# A minibinder against a polysaccharide biosynthesis domain-containing protein

The target, a polysaccharide biosynthesis domain-containing protein from Eumetazoa (possibly one domain of it): SILQEPADKFGNDPSVEMMWAVKAYEHAETYFNILISVDPTKLKLCKLDNELYSKFRGKFKDLKIDKIVENDIKSEEAKQQWREFCEEFNSQVADWNMATLLRLDSSLDVSEHNTIIVPRTQFLAIEIARNREGLNSDLRTKYSPKRIKDSNNEPTEK

The starting binder, 66 residues long: MSSQEKFLKKLAKKILSEDYEKVMKKFKENGEAEFEVALDEDDEDNAYIVILDKKEYFEILSYLEQ

Predicted structure:
Amino acid sequence: SILQEPADKFGNDPSVEMMWAVKAYEHAETYFNILISVDPTKLKLCKLDNELYSKFRGKFKDLKIDKIVENDIKSEEAKQQWREFCEEFNSQVADWNMATLLRLDSSLDVSEHNTIIVPRTQFLAIEIARNREGLNSDLRTKYSPKRIKDSNNEPTEK
Amino acid sequence: MSSQEKFLKKLAKKILSEDYEKVMKKFKENGEAEFEVALDEDDEDNAYIVILDKKEYFEILSYLEQ
């Protein structure tokens, strides 16, 4: 599967695996901070944003992505479907198969228990859909207290 | 500086680097303008695109004027 091929090339070298994990966590934290800095419905994640969204909902019409259910990613059927989806973009999406951290529950911050490793193309498809479908739109209010103060919400001292 | 403040300052610097009259023309014609922001200088292929209206444009620029 896609998830095991990077491990075969790099996963047996602990120092390479650690450096890669650090970059993946830095990306996840950076992306979350973007989501709480601007309106997510006005954010494009790549130049193929429209194409990824259209293909995603064409193939996964009713997939619930507000909170990722393990079988929707890890079952053998799900792995095959996602492999087919991601491979359609292998020449069009930069780093299409790079392991990327995806939040499981879109209403929550990045954390060890709220992330799963997926190919970059899968990350893009799901997060583009989350942004367009309003699933990331409440994060600014929930996690950006300074903006809550500016809109006359309850202040915090921290 | 928080990570949120760090991103907003990078976006403000990108906005300032664009031709002002060209940006104002986009607001007049389209109501919005797009700005490409690469957060990792070594990975420009994975840049984000932020869409702003004129009000948001000036709000973000205020981070540079302090």

The site combines a helical face of the target, running from K23 to S37, with the loop that follows. The binder's first helix lies against target N33, I34, I36 and S37. Its second strand pairs with the backbone of target K42 and K44, whose side chains meet acidic binder residues.

All structures and binding effects described here are computed, and no binder has been made or tested. Each candidate adds mutations to the incumbent, the best design so far, and is compared with it.

## S3L/V50D

Binder S3, in the first helix, hydrogen-bonds to target N33, while V50, in the second strand, packs against target V38. The candidate is predicted to bind much more weakly, and the starting design remains the incumbent.

No reliable pose emerges. Leucine cannot make serine's side-chain hydrogen bond, and aspartate would bring a charge to a hydrophobic contact. Either could be responsible.

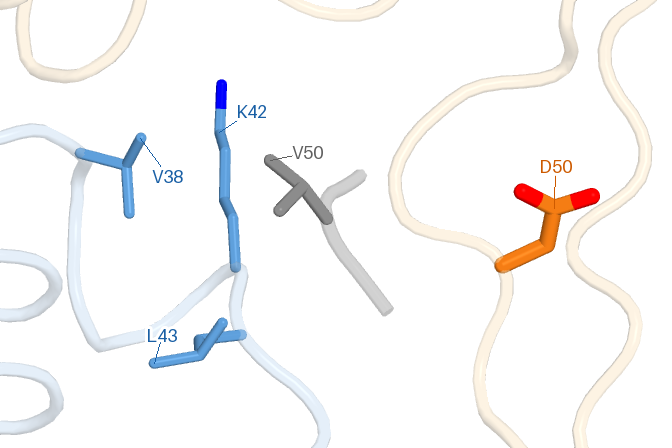
V50D, with the variant laid onto the earlier pose, showing the old side chain in gray, the new one in orange and target V38, K42 and L43 in blue. In every panel, a dashed line is a polar contact in that particular model; the description keeps to bonds found in a majority of the models.

## D43E/I49T

Binder D43 sits in a loop near the like charge of target D95. I49, in the second strand, packs against target K44 and shares a backbone hydrogen bond with it. This pair is predicted to boost binding and is carried forward.

E43 remains near target D95, and T49 keeps both interactions with target K44. Binder L39 gains contact with target H27, and V50 with target L43, but two hydrogen bonds and the salt bridge from binder D53 to target K42 disappear. These exchanges do not clearly explain the gain.

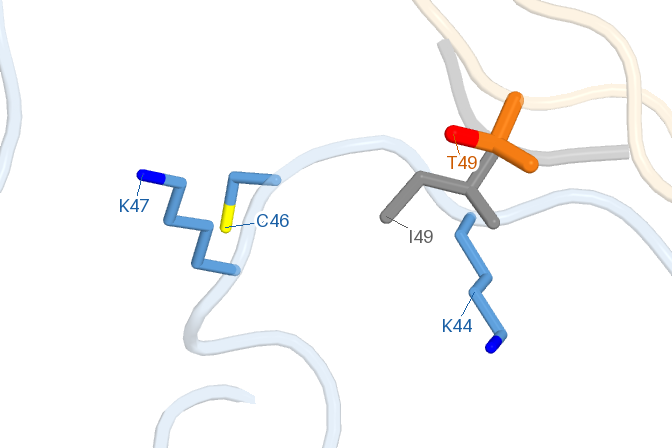
I49T beside target K44, C46 and K47.

## Q4M/D53S

In the first helix, binder Q4 packs against target I36 and hydrogen-bonds to its backbone and to target S144. Loop residue D53 now only grazes target K42. The result is a far poorer predicted binder and is discarded.

M4 lies against target N33 and I36 without either hydrogen bond, and S53 has no lasting contact. Losing polar anchoring on the helix is a plausible cause, though removing a negative charge near target K42 may contribute.

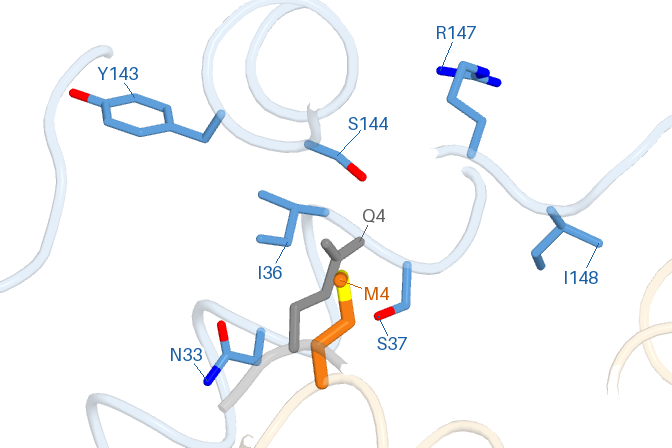
Q4M among target N33, I36, S37 and S144.

## E5A/F7L

Both positions lie in the binder's first helix, where E5 has no steady partner and F7 rests on target N33, I34 and S37. The candidate is predicted to bind worse, so the incumbent stands.

A5 likewise makes no steady contact, while L7 reaches target N33 and I34 but not S37. The aromatic ring probably covers this surface better than leucine, although an effect of E5A cannot be excluded.

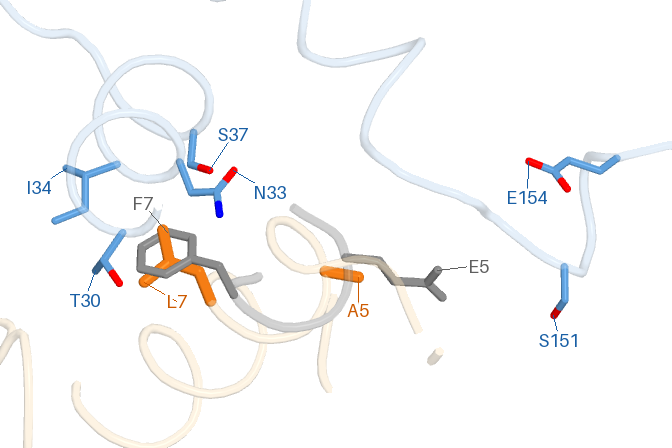
F7L and E5A, with target T30, N33, I34 and S37.

## Q4H/D40S

Binder Q4 still hydrogen-bonds to target S144 and the I36 backbone, and loop residue D40 forms a salt bridge with target K23. With both replaced, the design is predicted to bind more tightly and becomes the incumbent.

H4 packs against target N33 and I36 and hydrogen-bonds to target S37. S40 gives up the salt bridge and finds no regular partner. Histidine may suit this spot by combining a compact, flat surface with a polar group, but the two mutations cannot be credited separately.

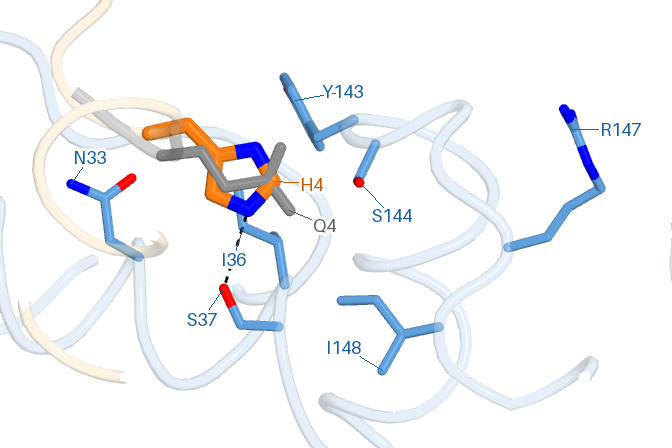
Q4H near target N33, I36, S37 and S144.

## L39A/A47T

Binder L39 packs from its loop against target H27 and T30, whereas A47, in the second strand, has no persistent contact. The combination is predicted to be advantageous, and both mutations are kept.

A39 only brushes leucine's former partners, and T47 lightly touches target L45. Binder H4 gains contact with target S144, while binder E41 and D42 come near the like charge of target E26. A smaller residue at 39 may let the loop settle differently, but the contacts offer no clear explanation.

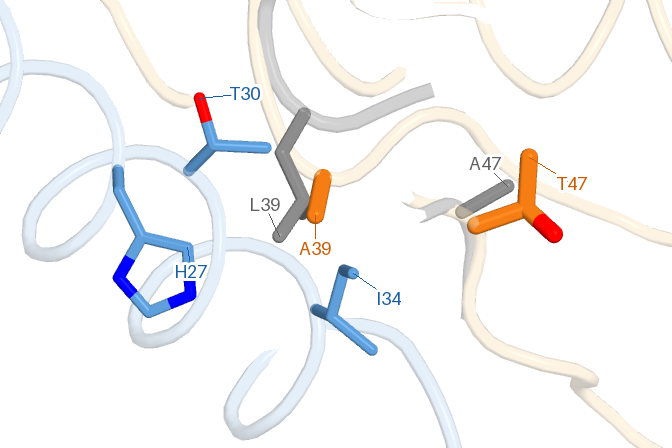
L39A and A47T, with target H27, T30 and I34.

## I51Q

Binder I51, in the second strand, packs against target K42. Glutamine is predicted to be tolerated, with binding about the same, and the incumbent keeps isoleucine.

Q51 makes only slight contact with that lysine. The salt bridge from binder E34 to target K44 is lost, but so is the proximity of binder E41 to target E26. These changes may offset each other, or may simply matter little.

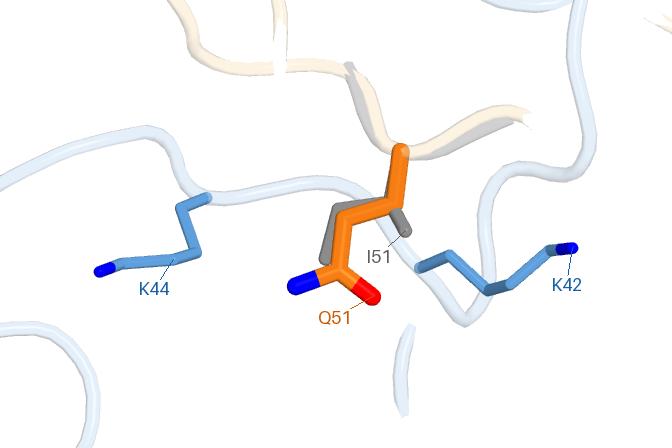
I51Q beside target K42 and K44.

## H4R/S40D

Binder H4 packs against target N33, I36 and S144 and hydrogen-bonds to S37. In the loop, binder S40 just reaches target T30. These mutations are predicted to diminish binding and are dropped.

R4 retains only the contact with target I36. The restored D40 does not recover its salt bridge with target K23, which pairs with binder D42 instead. Long, flexible arginine probably fits less well than histidine, though returning a charge to position 40 may also carry a cost.

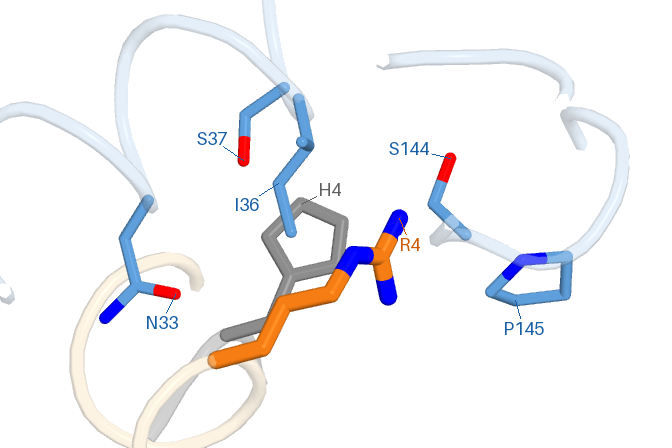
H4R with target N33, I36, S37 and S144.

## E41P

Binder E41 lies in the loop close to target E26, placing two negative charges together. The proline variant is a better predicted binder and takes over as the incumbent.

P41 packs against target E26, and binder Y48 gains contact with target H27. Here the gain belongs to a single mutation. Proline likely helps by replacing repulsion with packing, and its ring may also restrain the loop in a useful shape.

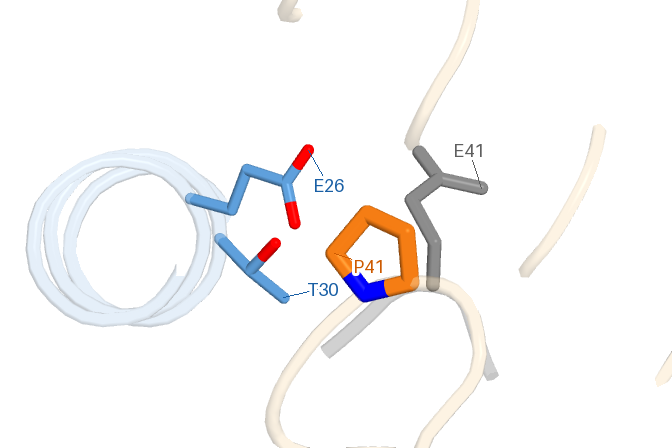
E41P next to target E26 and T30.

## L52P/I60L

Binder L52, in the second strand, and I60, in the third helix, each touch target V38 only lightly. The pair is predicted to be severely damaging, and neither mutation is retained.

The pose shifts. P52 loses steady contact, and L60 skims target S37 and V38. Binder H4 loses its hydrogen bond to target S37, and P41 its packing on target E26. Proline lacks a backbone amide hydrogen and often disrupts strands, which makes L52P the likelier cause, though it is not tested alone.

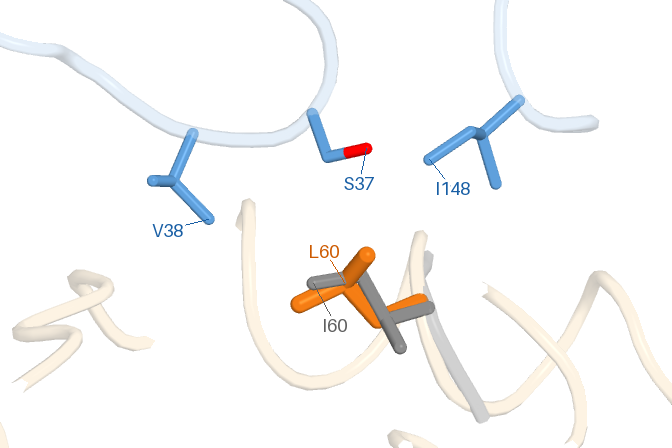
I60L near target S37, V38 and I148, with the old binder laid onto the new pose.

## V37F

In the binder's first strand, V37 packs against target I34. With phenylalanine here, the design is predicted to bind more weakly, so valine stays.

Despite its size, F37 makes only glancing contact with target T30 and I34. New salt bridges form to target K23 and K42, but binder P41 no longer packs on target E26. The ring may be too bulky to seat where valine does, disturbing the adjoining loop.

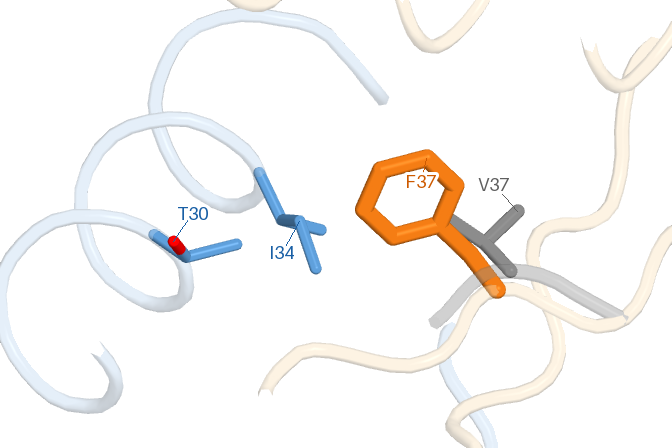
V37F facing target T30 and I34.

## S40T/V50L

Binder S40 now rests against target H27, and V50 against target V38. Enlarging both gives a poorer predicted binder, leaving the incumbent in place.

T40 keeps its contact, and L50 reaches target L43 as well as V38. However, binder Y48 stops packing against target H27. The added bulk at either position may nudge the tyrosine away, at a cost that the extra hydrophobic contact does not repay.

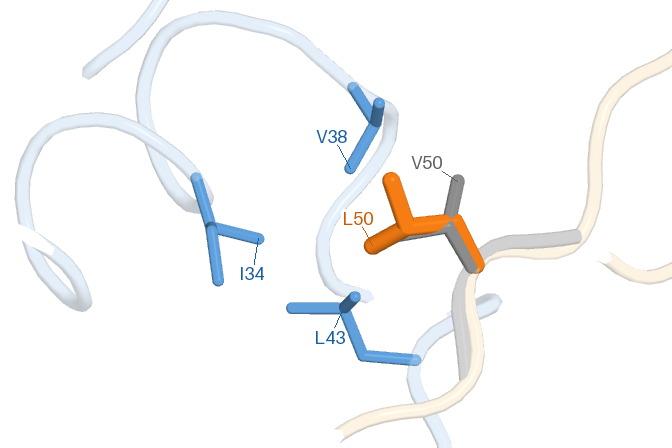
V50L among target I34, V38 and L43.

## D53E

From its loop, binder D53 makes marginal contact with target K42. Glutamate leaves predicted binding essentially unchanged and is not adopted.

The longer E53 forms a salt bridge with target K42, while binder E56 loses its own bridge to that lysine. One acidic partner appears simply to replace another.

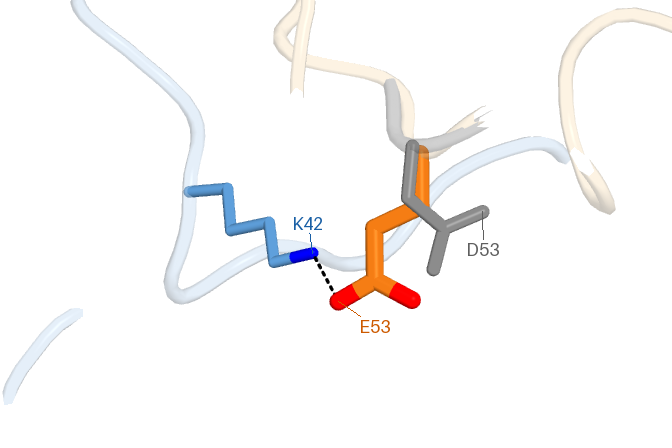
D53E beside target K42.

## K22E

Binder K22, in the second helix, has no steady contact with the target. Reversing its charge is predicted to make little difference to binding, and the incumbent is unchanged.

E22 has no steady contact either, as expected of a position away from the interface.

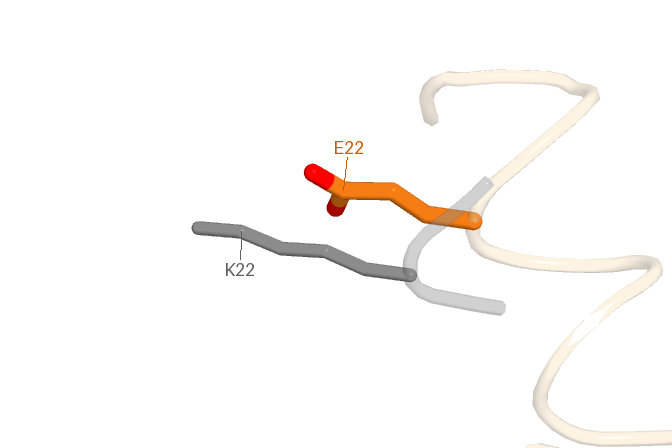
K22E, with no target residue close enough to be drawn.

## E5A/Y48V

Binder E5 remains without a regular partner. Y48, in the second strand, hydrogen-bonds to target H27 and packs against H27, Y31 and L45. This candidate is predicted to bind worse and is set aside.

V48 touches target I34 and L45 but reaches neither H27 nor Y31, and A5 adds no contact. Losing tyrosine's ring and hydroxyl is the likely cause. Still, E5A appears in two weaker candidates and never alone, so it may share the responsibility.

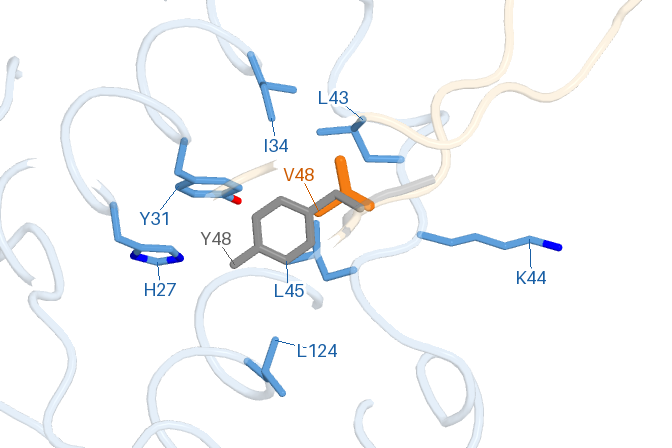
Y48V with target H27, Y31, I34 and L45.

## H4Y/I60M

Binder H4 packs against target N33 and I36 and hydrogen-bonds to S37, while I60 grazes target V38 from the third helix. Together, the mutations are predicted to diminish binding, and the incumbent holds.

Y4 keeps histidine's interactions, adds packing on target R147 and I148, and hydrogen-bonds to the target I36 backbone. M60 brushes target S37 and V38. Meanwhile, binder S3 loses a hydrogen bond to target E29, and binder E56 approaches the like charge of target D39. These indirect costs may outweigh the richer contacts, and either mutation could cause them.

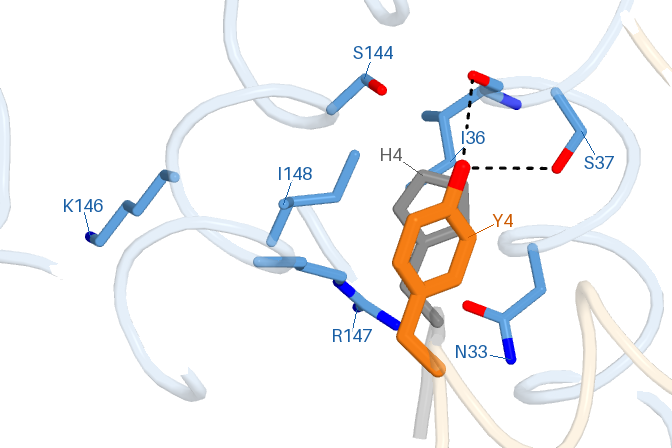
H4Y among target N33, I36, S37, R147 and I148.

## The resulting design

The best design is the incumbent established by E41P: MSSHEKFLKKLAKKILSEDYEKVMKKFKENGEAEFEVAASPDEEDNTYTVILDKKEYFEILSYLEQ

It carries Q4H/L39A/D40S/E41P/D43E/A47T/I49T. It is predicted to bind far more tightly than the starting design, and its interface is modelled with confidence.

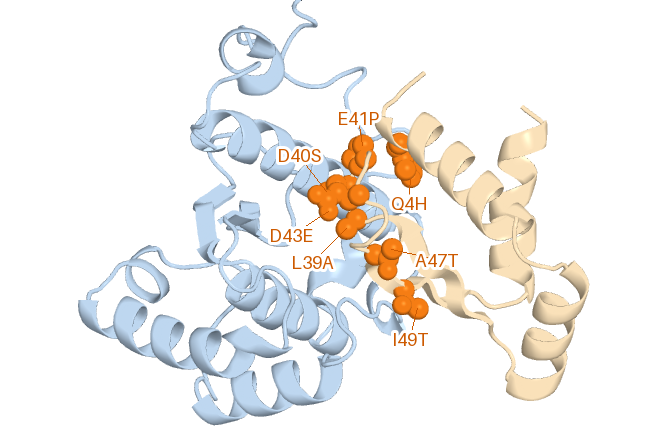
The whole final complex, with the target pale blue, the binder pale orange and the side chains that differ from the start as orange spheres.

## What this target wants from a binder

On the binder's first helix, the predictions favor a small hydrogen-bonding residue at 3, histidine at 4 and phenylalanine at 7, together covering target E29, N33, I34, I36 and S37. In the strands, they favor compact valines at 37 and 50, against target I34 and V38, and tyrosine at 48 to span target H27, Y31 and L45. Binder T49 maintains backbone pairing with target K44. Binder E34 and E56 supply acidic partners for target K44 and K42, though a second acid within reach of K42 brings no predicted gain.

The binder's loop from 39 to 41 fares best with small, uncharged residues. Proline at 41, facing target E26, is the only improvement isolated to one mutation, and most other preferences are inferred from paired changes.

The predictions argue against an acid facing target E26 and a bulky ring at binder position 37. Less directly, they discourage charge or extra bulk at 50, proline in the second strand, and smaller aliphatic replacements for the aromatic residues at 7 and 48. Added contacts count for little when they come at the expense of the existing fit.